User: A tryptophan sits on one strand of this site, with leucine, phenylalanine and arginine side chains for company. The protein is the Rho-binding antiterminator from a Saprospiraceae bacterium, and the binder is a nanobody.

Target: MPDRTPYRPISCSFYDELELAALQQRLCLVHFRDEEGGELRVQSRIRQLLTRDGEEFLQLDTGEWVRLDRLIAIDDKRLEHYC

Starting nanobody: EVKLVESGGGLVQPGGSLRLSCAASGSNAGMDIMGWYRQTPGKQRDLVADIDIGGGTDYGDSVKGRFTISRDNTKNTVYLQMNSLKPEDTAVYYCYGADEYMRNYWGQGTQVTVSS

Folding the sequences together gives this model.
Amino acid sequence: MPDRTPYRPISCSFYDELELAALQQRLCLVHFRDEEGGELRVQSRIRQLLTRDGEEFLQLDTGEWVRLDRLIAIDDKRLEHYC
Amino acid sequence: EVKLVESGGGLVQPGGSLRLSCAASGSNAGMDIMGWYRQTPGKQRDLVADIDIGGGTDYGDSVKGRFTISRDNTKNTVYLQMNSLKPEDTAVYYCYGADEYMRNYWGQGTQVTVSS
């Protein structure tokens, strides 16, 4: 399996939605792909957002970090619609 | 491949103490974050404590002042000292790690039961 894919930044508008959800401590349905391409849906708050070495991540209530380019949707807001 | 191995769980009376250990083995890519989460049946895992490579710590609200996390970077090991244990601390405690690329690693979990 490849070590990692290059990060592709998400739109600023989608990032703003994530930031708002995190600030509001809103429980969201977080839809994302794991590192093996499987789709997961988790009810979670966004505990924090992190930028590290040019990559952006969110942390779920379960402790797991998700790189933002693996997101598919937050509730009914789909990443692909924020181009 | 990194593996996390927990030890130190068990049965303890209220007011007692336990110390959990978790060692990361496999590749020597350092864990930037190590920590502990716990889970009761039917609920999501919740933060107990984590610690970054520089020693910065974060604690769940219900354990502040009772639990202490520490790490030994030379052994790639994290420790959780749990004091003044309460029945509500009963859970499966999972060791957690994130490497420098924020890839997530979980241990298999160790049961902690606090009961008279």

How should I read the comparisons?

Model: Structures and outcomes alike are computed, with nothing measured. Each nanobody mutant is compared with the incumbent, the best design so far. Numbering is sequential along each chain, not an antibody scheme.

User: Asp32 in CDR1 packs against the target's Arg52 and forms a salt bridge with it. Is Asp32Thr beneficial, detrimental or neutral?

Model: Predicted neutral, so the incumbent stays. Threonine still packs there and hydrogen-bonds in place of the salt bridge, suggesting that the negative charge is dispensable.

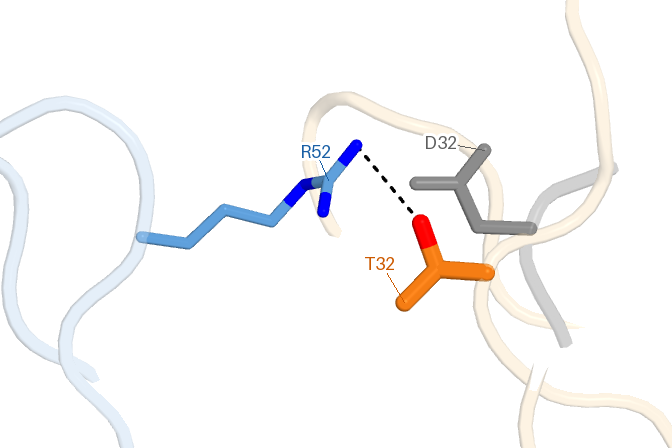
Asp32Thr beside target Arg52, with the old side chain gray, the new one orange and the target blue. Throughout, dashed lines are the polar contacts of just the one model drawn; a bond that most other predictions lack is treated as absent in the text.

User: Asp58 in CDR2 forms a salt bridge with the target's Arg47. How does Asp58Ser change affinity?

Model: It probably raises it, by the prediction, and this mutant becomes the incumbent. Serine only grazes Arg47, while the binder's Asp50 takes over the salt bridge. One well-placed carboxylate may serve that arginine better than two competing ones.

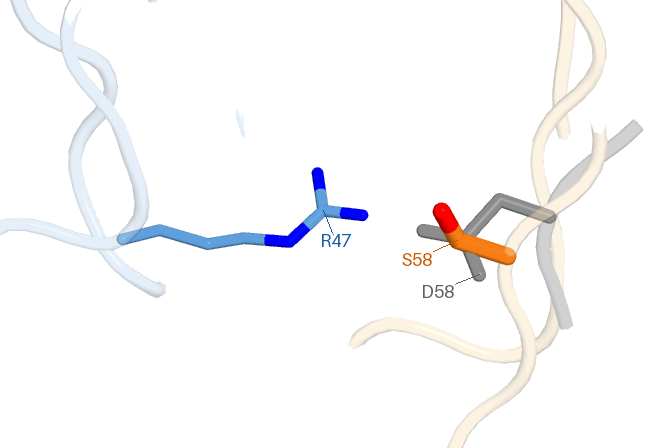
Asp58Ser beside target Arg47.

User: Besides Asp32 on the target's Arg52, CDR3 has Ala98 brushing target Trp65 and Tyr101 packed against target Arg4. How does binding shift, if at all, with Asp32Ser/Ala98Asn/Tyr101Asn?

Model: Predicted binding shifts sharply downward, and the mutant is dropped. No reliable pose emerges. Losing an aromatic ring or crowding Trp65 with a polar group could contribute, but the three mutations cannot be separated.

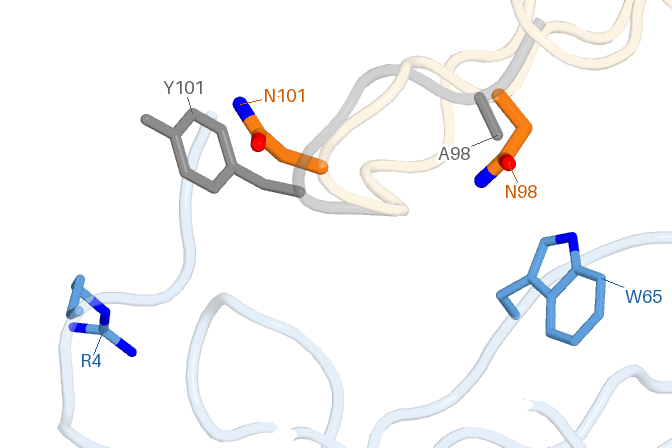
Tyr101Asn and Ala98Asn with target Arg4 and Trp65.

User: Ile33 in CDR1 packs on the target's Trp65, Gly56 in CDR2 has no lasting contact, and Arg103 in CDR3 skims the target's Glu35. Would Ile33Phe/Gly56Lys/Arg103Phe hurt binding?

Model: No, it is predicted to help, and all three carry forward. Phe33 reaches the target's Leu50 as well as Trp65, Phe103 lies against its Pro2, Arg4 and Glu35, and Lys56 makes no lasting contact. The binder's Tyr101 trades packing on Arg4 for a backbone hydrogen bond. Broader coverage by the two rings is a plausible reason, though this mutant isolates neither.

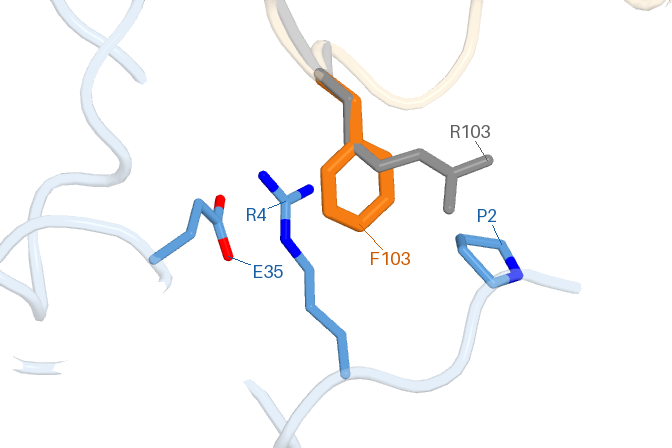
Arg103Phe with target Pro2, Arg4 and Glu35.

User: Phe33 now spans the target's Leu50 and Trp65. Would Phe33Trp be a gain or a loss?

Model: A predicted loss, so Phe33 stays. Tryptophan keeps the Trp65 contact but misses Leu50. The larger ring probably cannot settle against both.

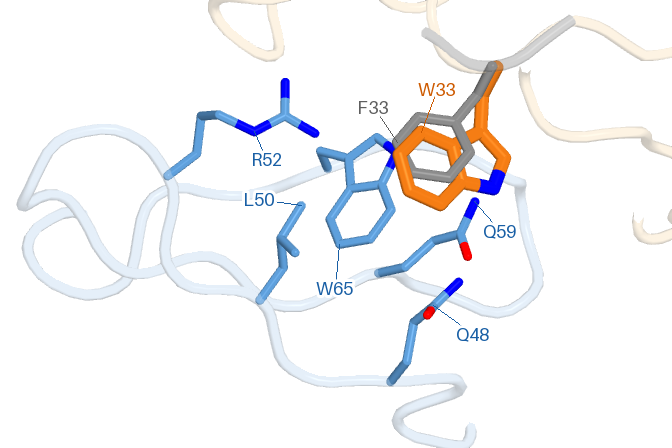
Phe33Trp with target Gln48, Leu50, Arg52, Gln59 and Trp65.

User: Take Phe33 again, plus two CDR3 residues. Tyr96 packs on the target's Gly63 and Glu64 and hydrogen-bonds to the Gly63 backbone, while Glu100 makes a backbone hydrogen bond to target Arg52. Does Phe33Leu/Tyr96Val/Glu100Tyr bind more strongly than the incumbent?

Model: No, predicted binding weakens greatly, and the incumbent holds. The complex has no dependable pose. Valine cannot supply a side-chain hydrogen bond and leucine lacks a flat face, but any of the three mutations could be responsible.

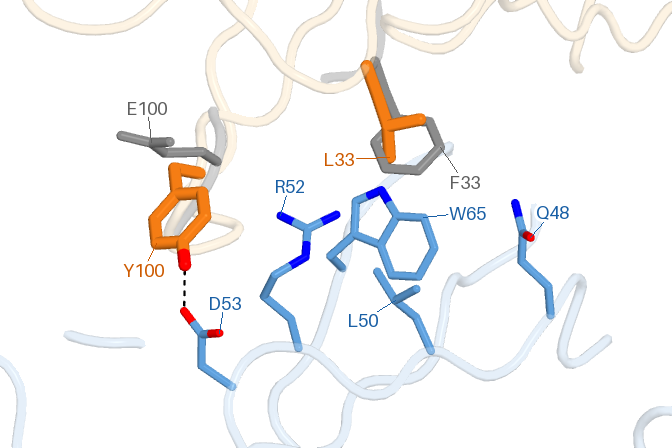
Phe33Leu and Glu100Tyr with target Gln48, Leu50, Arg52, Asp53 and Trp65.

User: Met102 in CDR3 nestles against the target's Leu50, Phe57 and Trp65. Which label fits Met102His: beneficial, detrimental or neutral?

Model: Severely detrimental, as predicted, so methionine stays. This single mutation leaves no credible pose. Methionine is flexible and nonpolar, and a rigid, polar imidazole probably suits this hydrophobic cluster poorly.

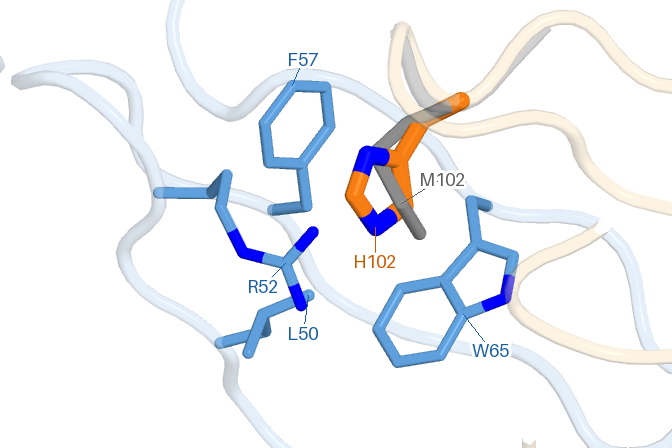
Met102His with target Leu50, Arg52, Phe57 and Trp65.

User: What does Phe33Ile do to affinity, restoring the starting residue where the ring meets the target's Leu50 and Trp65?

Model: It is expected to lower it, so the incumbent stands. Isoleucine touches Trp65 but apparently falls short of Leu50, and new packing between the binder's Arg45 and the target's Thr62 does not compensate. This isolates Phe33 as a useful part of the earlier triple mutant.

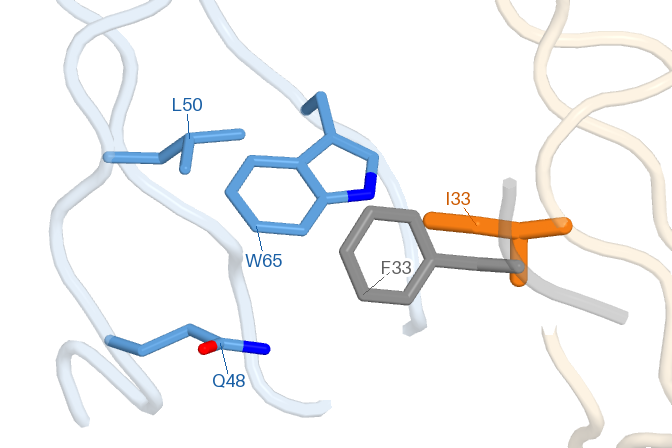
Phe33Ile with target Gln48, Leu50 and Trp65.

User: In the incumbent, Asp32 retains its salt bridge to the target's Arg52 but no longer packs against it. Does binding shift with Asp32Leu?

Model: It shifts upward in the prediction, giving a new incumbent. Leucine packs against Arg52. Arginine has a hydrocarbon stem and a flat head, and covering them may be worth more than a salt bridge that competes with water.

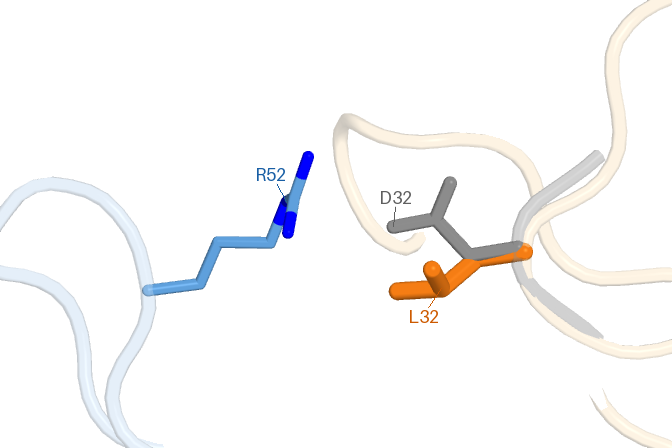
Asp32Leu beside target Arg52.

User: Thr57 in CDR2 has no persistent contact with the target. Would Thr57Ala hurt?

Model: No, the prediction shows no real effect, and threonine is kept. Alanine makes no persistent contact either, as fits a position outside the interface.

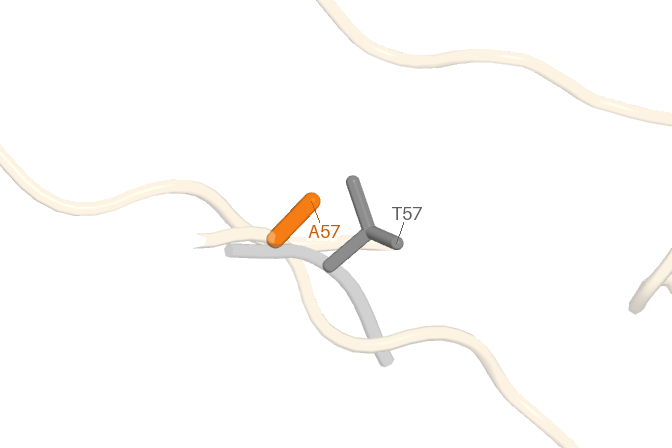
Thr57Ala, with no target residue close enough to draw.

User: Phe103 rests against the target's Met1, Pro2, Arg4 and Glu35. Is Phe103Tyr a gain or a loss?

Model: A large predicted loss, so Phe103 remains. Tyrosine adds a hydrogen bond to the target's Asp3 backbone and keeps the other contacts except Arg4. Accommodating the hydroxyl may pull the ring off that arginine, although the contacts hardly explain so big a drop.

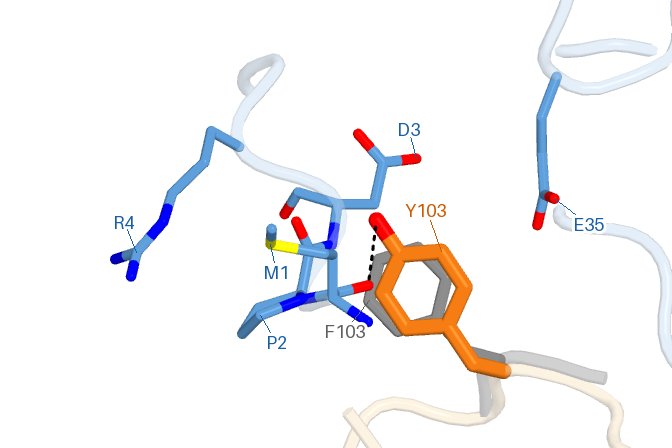
Phe103Tyr with target Met1, Pro2, Asp3, Arg4 and Glu35.

User: With Leu32 now next door, Phe33 still covers the target's Leu50 and Trp65. Does Phe33Trp strengthen binding in this setting?

Model: No, modelled binding is much weaker, and the incumbent is unchanged. Tryptophan again misses Leu50. The binder's Arg45 also loses its hydrogen bond to the target's Thr62 backbone and its salt bridge to Glu64, though binder Trp106 gains a hydrogen bond to Glu64. The bulky ring may disturb how the whole nanobody sits.

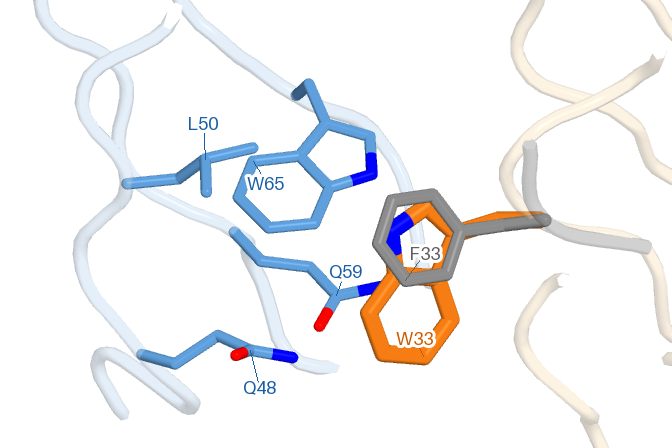
Phe33Trp with target Gln48, Leu50, Gln59 and Trp65.

User: Asp50 in CDR2 pairs with the target's Arg47, and Tyr101 has its backbone bond to target Arg4. Asn104 in CDR3 packs on target Glu64 and hydrogen-bonds to the Trp65 backbone. Is Asp50Gln/Tyr101Phe/Asn104Ala beneficial, detrimental or neutral?

Model: Strongly detrimental by prediction, and none is kept. Gln50 hydrogen-bonds to the target's Gln59 instead, Phe101 packs on its Pro2, and Ala104 keeps only the Glu64 packing. The binder's Asp46 picks up Arg47, while Met102 loses contact with target Arg52. The new contacts apparently cannot replace the old, but no single mutation can be blamed.

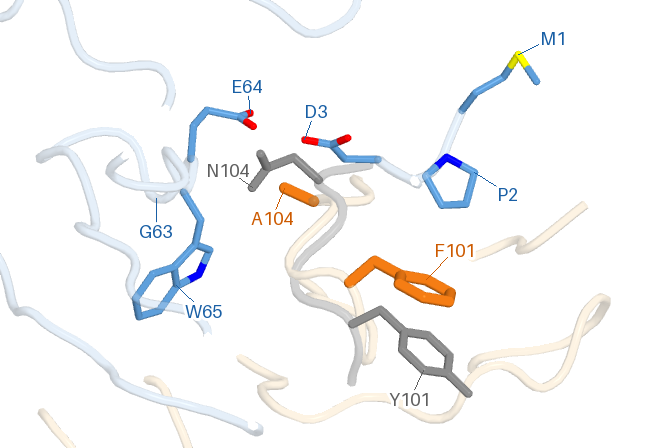
Tyr101Phe and Asn104Ala with target Met1, Pro2, Asp3, Gly63, Glu64 and Trp65.

User: On the target, Leu32 covers Arg52, Phe33 covers Leu50 and Trp65, and Phe103 covers Met1, Pro2, Arg4 and Glu35. How does returning to the starting residues, Leu32Asp/Phe33Ile/Phe103Arg, change affinity?

Model: It lowers predicted affinity steeply, so the incumbent stays. Asp32 packs on Arg52 and regains the salt bridge, but Ile33 reaches only Trp65 and Arg103 merely grazes Glu35. Lost nonpolar packing is the likely cause, consistent with the single mutants at 32 and 33, though the share due to Arg103 is unknown.

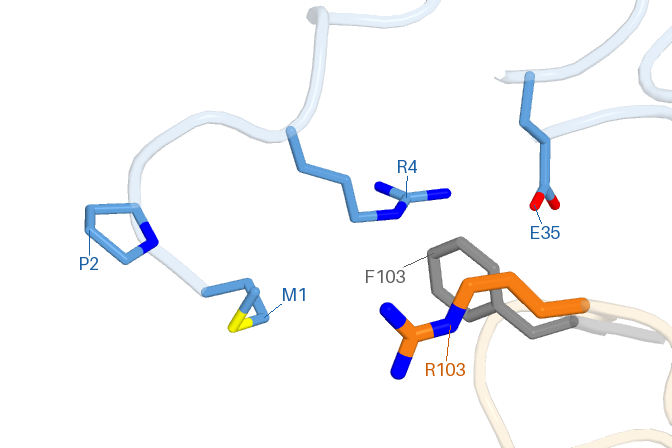
Phe103Arg with target Met1, Pro2, Arg4 and Glu35.

User: Tyr96 packs on the target's Gly63 and hydrogen-bonds to its backbone. Which way, if any, does binding shift with Tyr96His?

Model: Upward, as modelled, and this mutant takes over as incumbent. Histidine keeps both contacts. Elsewhere, the binder's Tyr37 regains a hydrogen bond to the target's Gln59, and Asn104 packs on target Trp65. The smaller ring may let its neighbors settle closer.

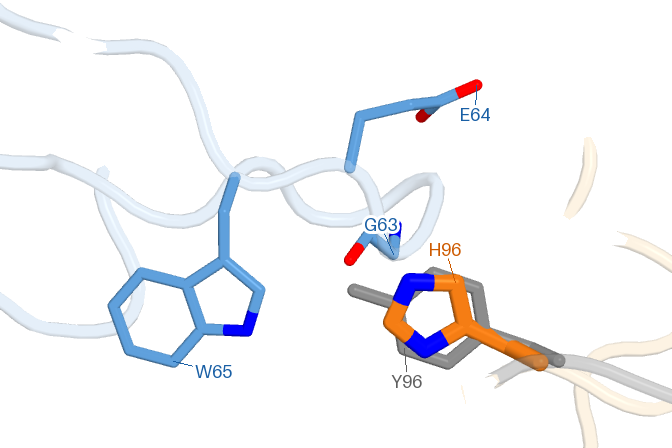
Tyr96His with target Gly63, Glu64 and Trp65.

User: Leu32 lies against the target's Arg52. Would Leu32Trp hurt binding?

Model: Yes, it is predicted to hurt, so leucine stays. Tryptophan also packs on Arg52, and the contacts leave the difference unexplained. Its extra bulk finds no additional partner.

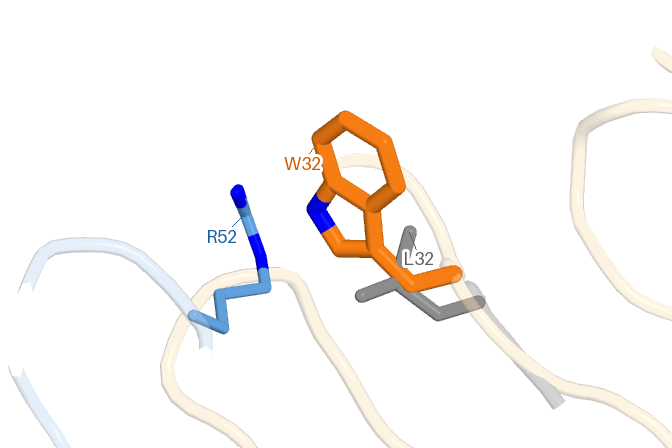
Leu32Trp beside target Arg52.

User: Asn28 in CDR1 makes no sustained contact with the target. Would Asn28Gly be a gain or a loss?

Model: Neither one, according to the prediction, and Asn28 is retained. Glycine stays clear of the target too, so the interface has little to gain or lose.

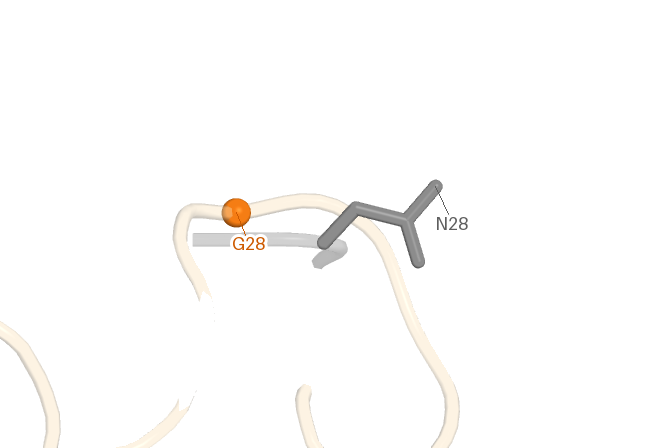
Asn28Gly, with the old binder laid onto the new pose and no target residue close enough to draw.

User: Which design is best overall?

Model: The one carrying Asp32Leu/Ile33Phe/Gly56Lys/Asp58Ser/Tyr96His/Arg103Phe. It is predicted to bind far better than the starting nanobody, with a confidently modelled interface.

Final nanobody: EVKLVESGGGLVQPGGSLRLSCAASGSNAGMLFMGWYRQTPGKQRDLVADIDIGGKTSYGDSVKGRFTISRDNTKNTVYLQMNSLKPEDTAVYYCHGADEYMFNYWGQGTQVTVSS

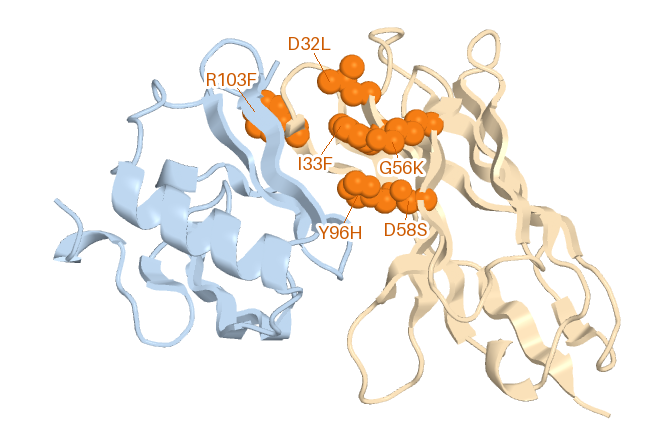
The final complex, with the target pale blue, the binder pale orange and side chains that differ from the start as orange spheres.

User: What does this target want from a binder?

Model: The predictions favor well-fitted nonpolar side chains over the target's Leu50, Phe57 and Trp65: flexible methionine at binder position 102, and phenylalanine at 33 to span Leu50 and Trp65. They also favor leucine at 32 against the target's Arg52, and phenylalanine at 103 against its Pro2, Arg4 and Glu35.

Polar contacts complete the modelled interface. The binder's Asp50 pairs with target Arg47, helped by serine at 58, while His96 and Asn104 hydrogen-bond to the target's backbone at Gly63 and Trp65. Framework residues Tyr37, Gln44, Arg45 and Trp106, never varied here, engage the target's Thr62 to Glu64 stretch.

The predictions argue against histidine at binder position 102, tyrosine at 103, tryptophan at 32 or 33, and isoleucine at 33, while the mutations at 28 and 57 make little difference. An extra salt bridge, hydrogen bond or larger ring is no sure gain, especially when it costs existing packing.